A tryptophan closes the chain of Ribonuclease P protein component 1, and its broad ring forms part of a site rich in isoleucines and lysines. Here a nanobody faces that site through its CDR2 and CDR3 loops, and each candidate makes one change to the best design so far. All structures and binding effects come from computation, not from measurement.

Target: MNKDKIIEFLRGEFIGEKVEIIDSTNRDLINIKGRIIDETKNMFELETDKGIKKVQKKICKFKFLNEKIIIDGKIINYRPEDRLIKKFKDW

Starting nanobody: QVQLVETGGGLVQPGGSLRLSCTASGYTFSKYAMNWVRQAPGKGLEWLSGIFPGDGSGYYVDSVKGRFTISRDNAKNTLYLQMNSLQPDDTAVYFCARDDGYIILYEGYEYWGQGTQVTVSS

A model of the two together, with the target as the first chain:
């Protein structure tokens, strides 16, 4: 995936994406798998086998399963509408 | 000029260990995620492990978890892969590759080295 496609993904809609939390400062979140069903500036809501979980973006590292990419949540800690127009110059 | 040079490969018996090194130059090593990938004979590239710059957290494909450990020394501009419990299926050319910042890609690297051969054989 080239840099332009990565930026396009980072600006895109995350609702519907399947993720796994592969690391977090809150160890209880590690290994949670789910589909993103809602997003705010600081949080994802994940639909999991055990119900809906709210997780902080900036303390987690997310594996996006379909895109084959691991993202540190702090670089996407923006409101969805703000993320659409963000330039992502440094990451 | 970005350069990545892998060393530490060789011939080892099944169950053995090797430590690979990747020396980086031409960029600020401490700002970039790094990866180890391999290519077995007649096969495509396989992502093995990646490591973020900040906290140095390392991540692995399931087949090497518990056997391989990724690490970095930012003062020496060097990435490492400690490989334990090596088996014949681990025979491959091993490459280090650079990602951008706080993202780890499983493929499509712009910068990578020439590789180092690891052969696991009786």
């Amino acid at each position: 995936m080239n840099k332009d496609k990565i930026i396009e993904f980072l600006r895109g809609e995350f609702i519907g994406e399947k993720v796994e939390i592969i690391d977090s400062t809150n160890r209880d979140l590690i290994n949670i798998k789910g589909r993103i069903i809602d997003e705010t500036k600081n949080m994802f809501e994940l639909e999991t086998d055990k119900g809906i979980k709210k997780v902080q973006k900036k303390i987690c590292k997310f594996k996006f399963l379909n895109e084959k990419i691991i993202i540190d949540g702090k670089i996407i800690n923006y409101r969805p509408e703000d993320r659409l127009i963000k330039k992502f110059k440094d990451w | 000029q970005v350069q990545l040079v892998e060393t530490g490969g060789g011939l080892v018996q099944p169950g053995g260990s090797l430590r690979l090194s990747c020396t980086a130059s031409g960029y600020t090593f401490s700002k970039y995620a790094m990866n180890w990938v391999r290519q077995a004979p007649g096969k495509g590239l396989e992502w093995l492990s990646g490591i973020f710059p900040g906290d140095g957290s390392g991540y692995y494909v399931d087949s090497v978890k518990g056997r391989f450990t990724i690490s970095r020394d930012n003062a020496k501009n060097t990435l490492y892969l400690q490989m334990n419990s090596l088996q014949p299926d681990d025979t491959a050319v091993y490459f280090c590759a650079r990602d951008d910042g706080y993202i780890i890609l499983y493929e499509g690297y712009e910068y990578w080295g020439q590789g180092t051969q690891v052969t696991v054989s009786s």

Numbering is sequential along each chain and follows no antibody scheme.

## D99S

The binder's D99, in CDR3, has no steady contact with the target. Might D99S be expected to bind more poorly?

No; it should bind better, and the change is kept. Serine makes no steady contact either. The binder's D55 is no longer near the target's like-charged D23, so the benefit may be indirect.

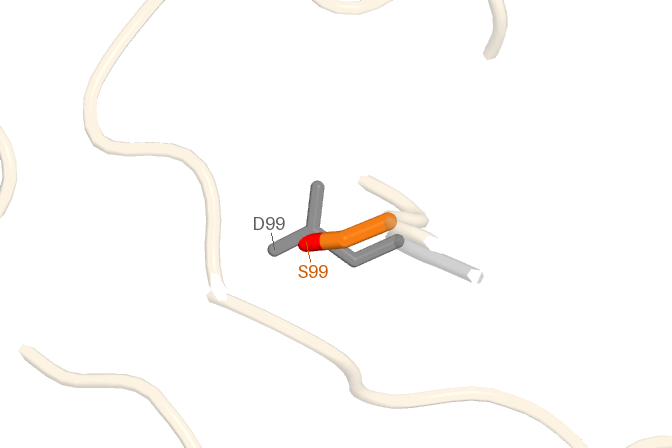
D99S, with the old side chain gray and the new one orange; target residues, blue in close-ups, are too distant to appear. Throughout, dashed lines are the polar contacts of just the one model drawn; the description keeps to bonds found in a majority of the models.

## I104D

The binder's I104 rests against the target's I70, and their backbones share a hydrogen bond. True or false: I104D would outperform the best design so far?

False; it is predicted to underperform. Aspartate trades both contacts for a hydrogen bond to the backbone of the target's M1. A charge probably suits this greasy spot poorly.

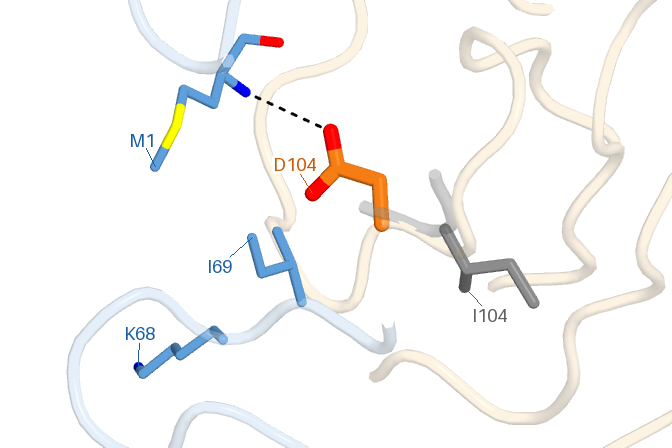
I104D near the target's M1, K68 and I69, with the old binder laid onto the new pose.

## I103V

Next door, the binder's I103 touches the target's I75 and W91, the terminal tryptophan. Is I103V beneficial, detrimental or neutral?

Neutral, by prediction, so isoleucine stays. Valine meets the target's I6, I71 and W91, suggesting that this hydrophobic patch can accommodate either branched side chain.

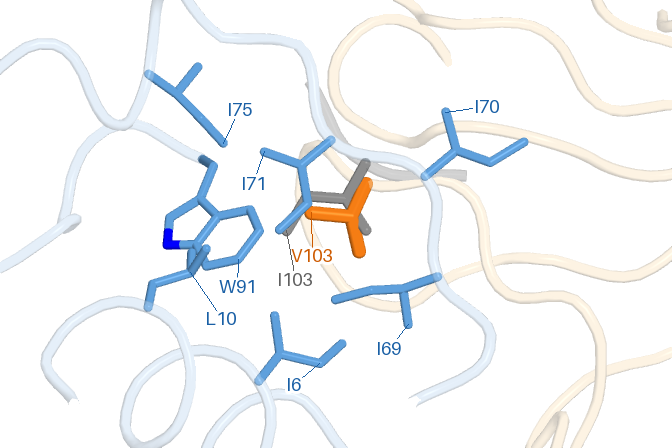
I103V among the target's I6, L10, I71, I75 and W91.

## Y102L

The binder's Y102 lies against the target's D72, K74, I75 and W91, with backbone hydrogen bonds to D72 and W91. Does Y102L raise binding?

It doesn't; predicted binding falls. Leucine touches the target's I71 and W91, but those backbone bonds vanish, as does the one between binder I104 and target I70. The change seems to unsettle the loop.

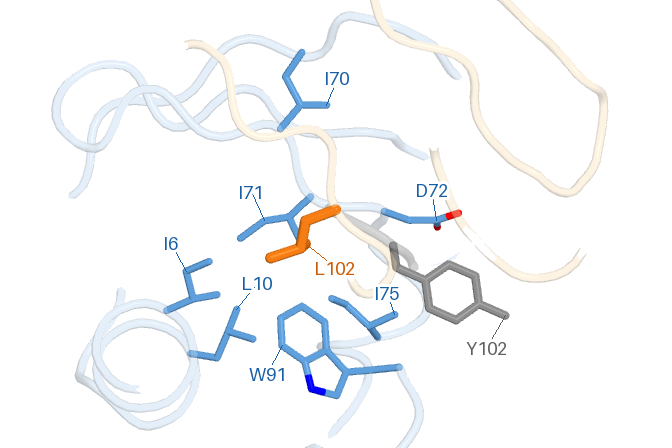
Y102L with the target's I71, D72, I75 and W91.

## F52H

In CDR2, the binder's F52 nestles against the target's K61, I70 and D72. Should we expect F52H to weaken binding?

Yes, poorer binding is expected. The nanobody shifts, histidine only grazes the target's W91, and the salt bridge from binder D55 to target K61 breaks. A smaller, more polar ring is probably a poorer anchor.

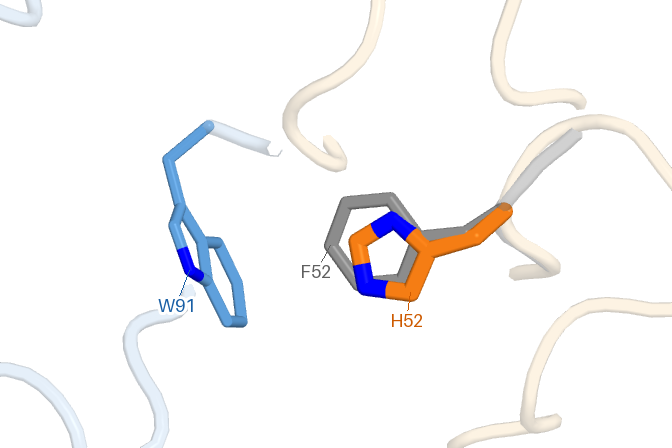
F52H and the target's W91, with the old binder laid onto the new pose.

## L105Q

The binder's L105 leans on the target's I6. True or false: L105Q would beat the best design so far?

True, it is predicted to bind better, and it carries forward. Glutamine still touches I6 and adds a hydrogen bond to the backbone of the target's M1. Its stem apparently supplies packing while its amide finds a polar partner.

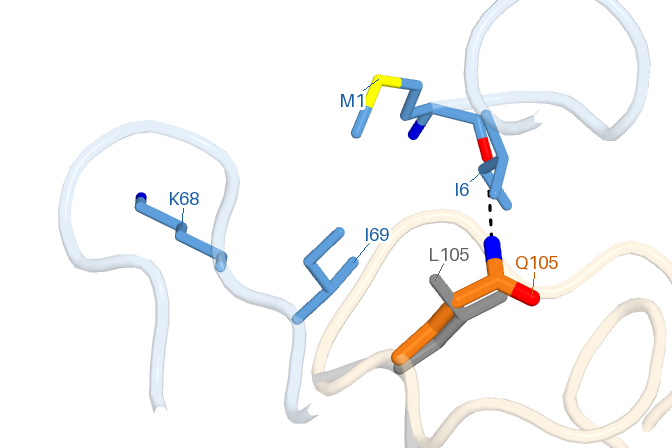
L105Q beside the target's M1, I6, K68 and I69.

## Q105I

The binder's Q105 now engages the target's M1 and I6. Would Q105I help, hurt or make no difference?

It hurts predicted binding, so glutamine stays. Isoleucine settles on the target's I69 and gives up both earlier contacts. Like leucine, it has no side-chain group for hydrogen bonding, which may be why both trail glutamine.

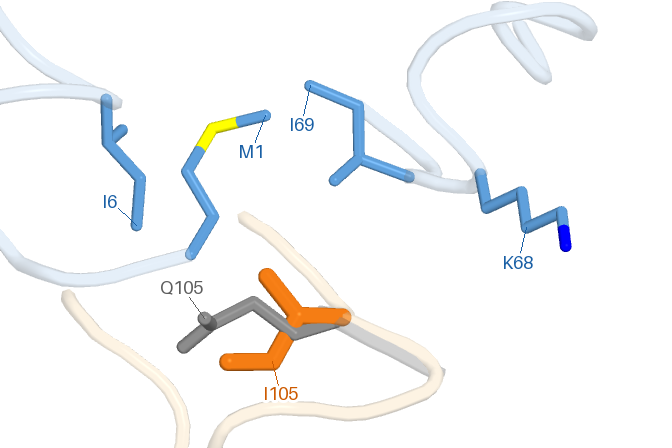
Q105I beside the target's M1, I6, K68 and I69.

## F52W

F52W enlarges the binder ring that sits against the target's K61, I70 and D72. Does it strengthen binding?

It doesn't; computed binding drops sharply. Tryptophan keeps those neighbors and adds the target's I71, yet binder D55 loses its salt bridge to K61. The bulk may disturb the surrounding fit, a reminder that touching more need not mean fitting better.

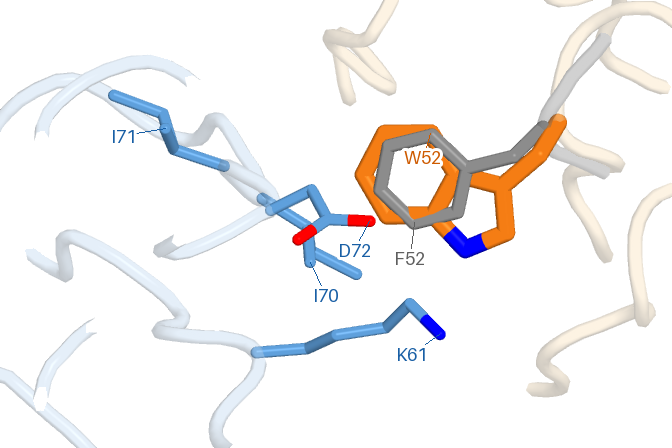
F52W against the target's K61, I70, I71 and D72.

## Y59Q

The binder's Y59 covers the target's I22, D23 and K61, and hydrogen-bonds to D23. Might the Y59Q candidate bind less well?

Yes, it is expected to. Glutamine preserves the hydrogen bond and the I22 contact but no longer lies against D23 or K61. Tyrosine's flat face seems to matter beyond its polar tip.

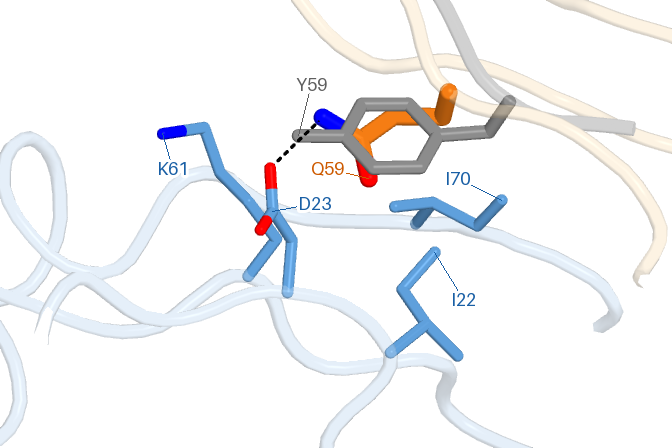
Y59Q with the target's I22, D23, K61 and I70.

## F52E

F52E puts an acid where the binder's phenyl ring meets the target's K61, I70 and D72. True or false: this candidate would come out ahead?

False; it is predicted to fall far behind. The ring's packing disappears, glutamate sits near the negative D72, and binder D55 again loses its salt bridge. Repulsion probably compounds the loss of hydrophobic contact.

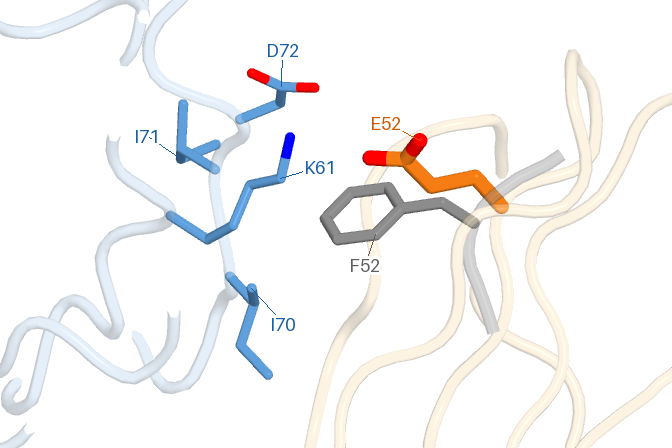
F52E near the target's K61, I70, I71 and D72.

## D100V

The binder's D100 touches the target's K3 and hydrogen-bonds to its backbone. Is D100V a gain, a loss or a draw?

A predicted gain, and it is kept. Valine gives up the hydrogen bond but reaches the target's I6 and W91 as well as K3. A small hydrophobic side chain likely suits these surroundings better than a carboxylate.

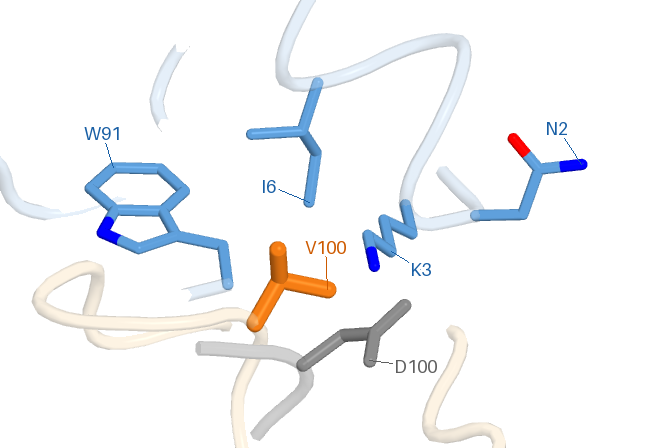
D100V among the target's N2, K3, I6 and W91.

## G108I

The binder's G108 just brushes the target's M1. Does G108I improve binding?

It doesn't; modelled binding declines. Isoleucine hardly reaches M1 either, and the contacts don't explain the result. Perhaps the loop needs glycine's flexibility here.

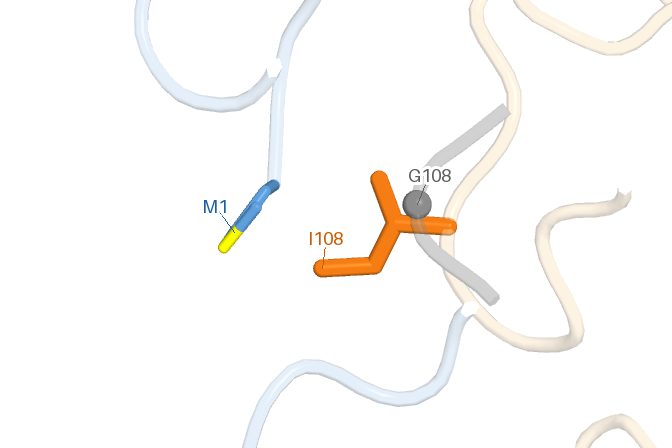
G108I near the target's M1.

## Y59T

In the best design so far, Y59 rests on the target's I22 and D23 and hydrogen-bonds to the latter. Would Y59T be expected to bind more poorly?

Yes, weaker binding is predicted. Threonine retains only the I22 contact, probably being too short to reach D23. Neither it nor glutamine stands in for the ring.

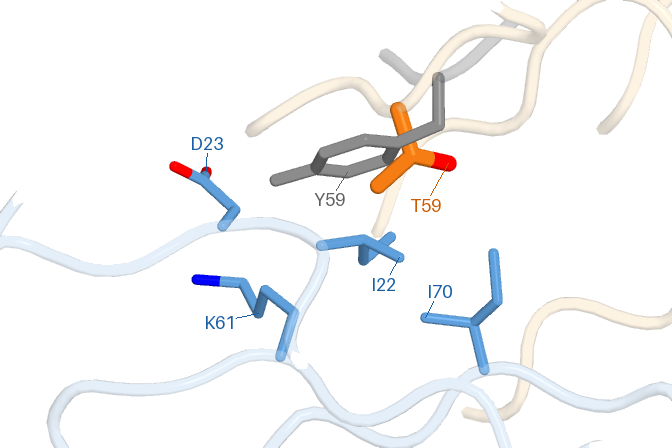
Y59T with the target's I22, D23, K61 and I70.

## Y102P

The binder's Y102 now touches the target's I75 and W91, without its earlier backbone bonds. True or false: Y102P would outperform the best design so far?

True, by prediction, and proline is adopted. It touches the same residues, so contacts alone offer no explanation. Its rigid ring may hold CDR3 in a suitable shape, which leucine may not have managed.

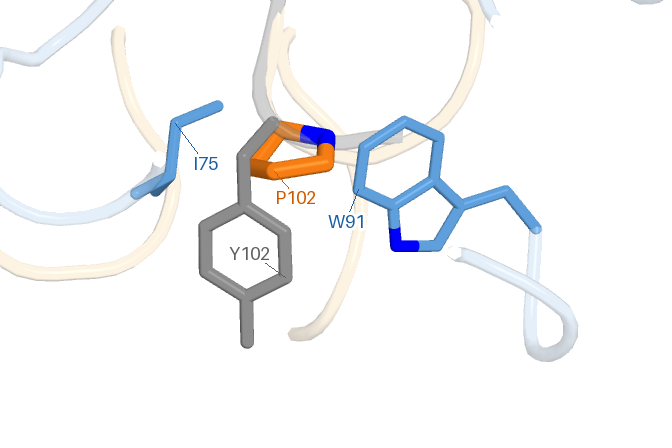
Y102P against the target's I75 and W91.

## I104F

The binder's I104 still meets the target's I70 through both packing and a backbone hydrogen bond. Is I104F beneficial, detrimental or neutral?

Strongly detrimental to predicted binding. Both contacts survive, so the cause is unclear. Elsewhere, binder F52 and Y59 stop packing against target D72 and D23, respectively, hinting that the larger side chain disturbs how CDR2 sits.

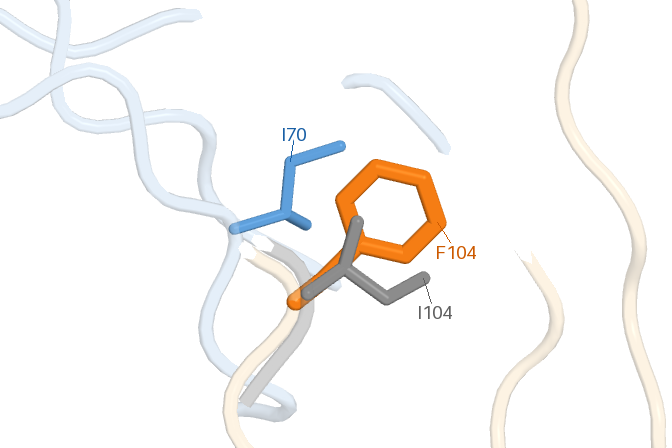
I104F beside the target's I70.

## P102G

The binder's P102 sits against the target's I75 and W91. Does P102G raise binding?

It doesn't; predicted binding is far lower, and proline stays. Glycine gains a backbone hydrogen bond with W91 but loses the packing. Added flexibility probably costs something too.

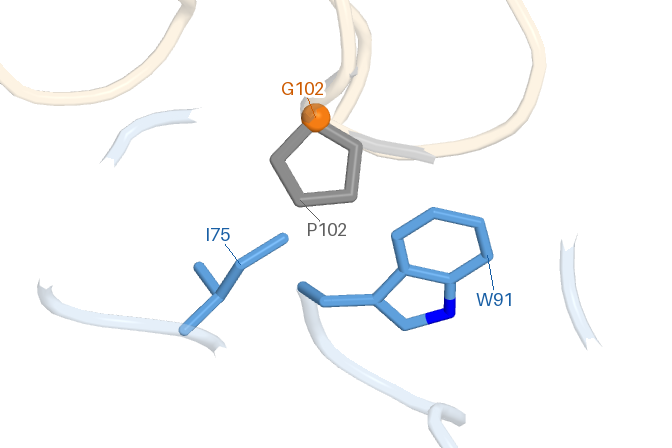
P102G with the target's I75 and W91.

## What this target wants

The best design overall combines D99S, D100V, Y102P and L105Q. It is predicted to bind far better than the start, with a confidently modelled interface.

Final nanobody: QVQLVETGGGLVQPGGSLRLSCTASGYTFSKYAMNWVRQAPGKGLEWLSGIFPGDGSGYYVDSVKGRFTISRDNAKNTLYLQMNSLQPDDTAVYFCARSVGPIIQYEGYEYWGQGTQVTVSS

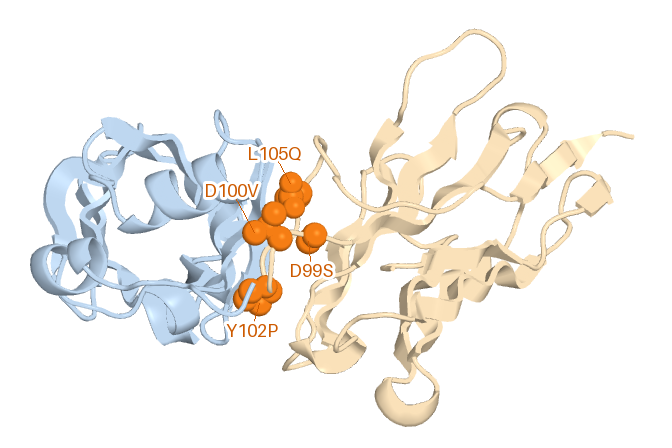
The final complex, with the target pale blue, the binder pale orange and side chains that differ from the start as orange spheres.

The predictions favor compact hydrophobic side chains in the binder's CDR3. V100, P102 and I103 gather around the target's W91, with valine also tolerated at 103. Binder I104 and Y106 pair their backbones with the target's strand at I70 and K68. At binder position 105, the preference is for glutamine, which can both pack and hydrogen-bond. Where there is little direct contact, serine is favored over aspartate at 99, and glycine over isoleucine at 108.

In CDR2, the predictions favor phenylalanine at 52, against the target's K61 and I70, and tyrosine at 59, over the target's I22 and D23. Binder D55's salt bridge to K61 looks worth protecting, since every replacement tried at 52 loses it and lowers computed binding.

They argue against acids or larger rings at binder positions 52 and 104, histidine at 52, smaller polar side chains at 59, and leucine or glycine at 102. Shape appears to count as much as hydrophobicity on this surface.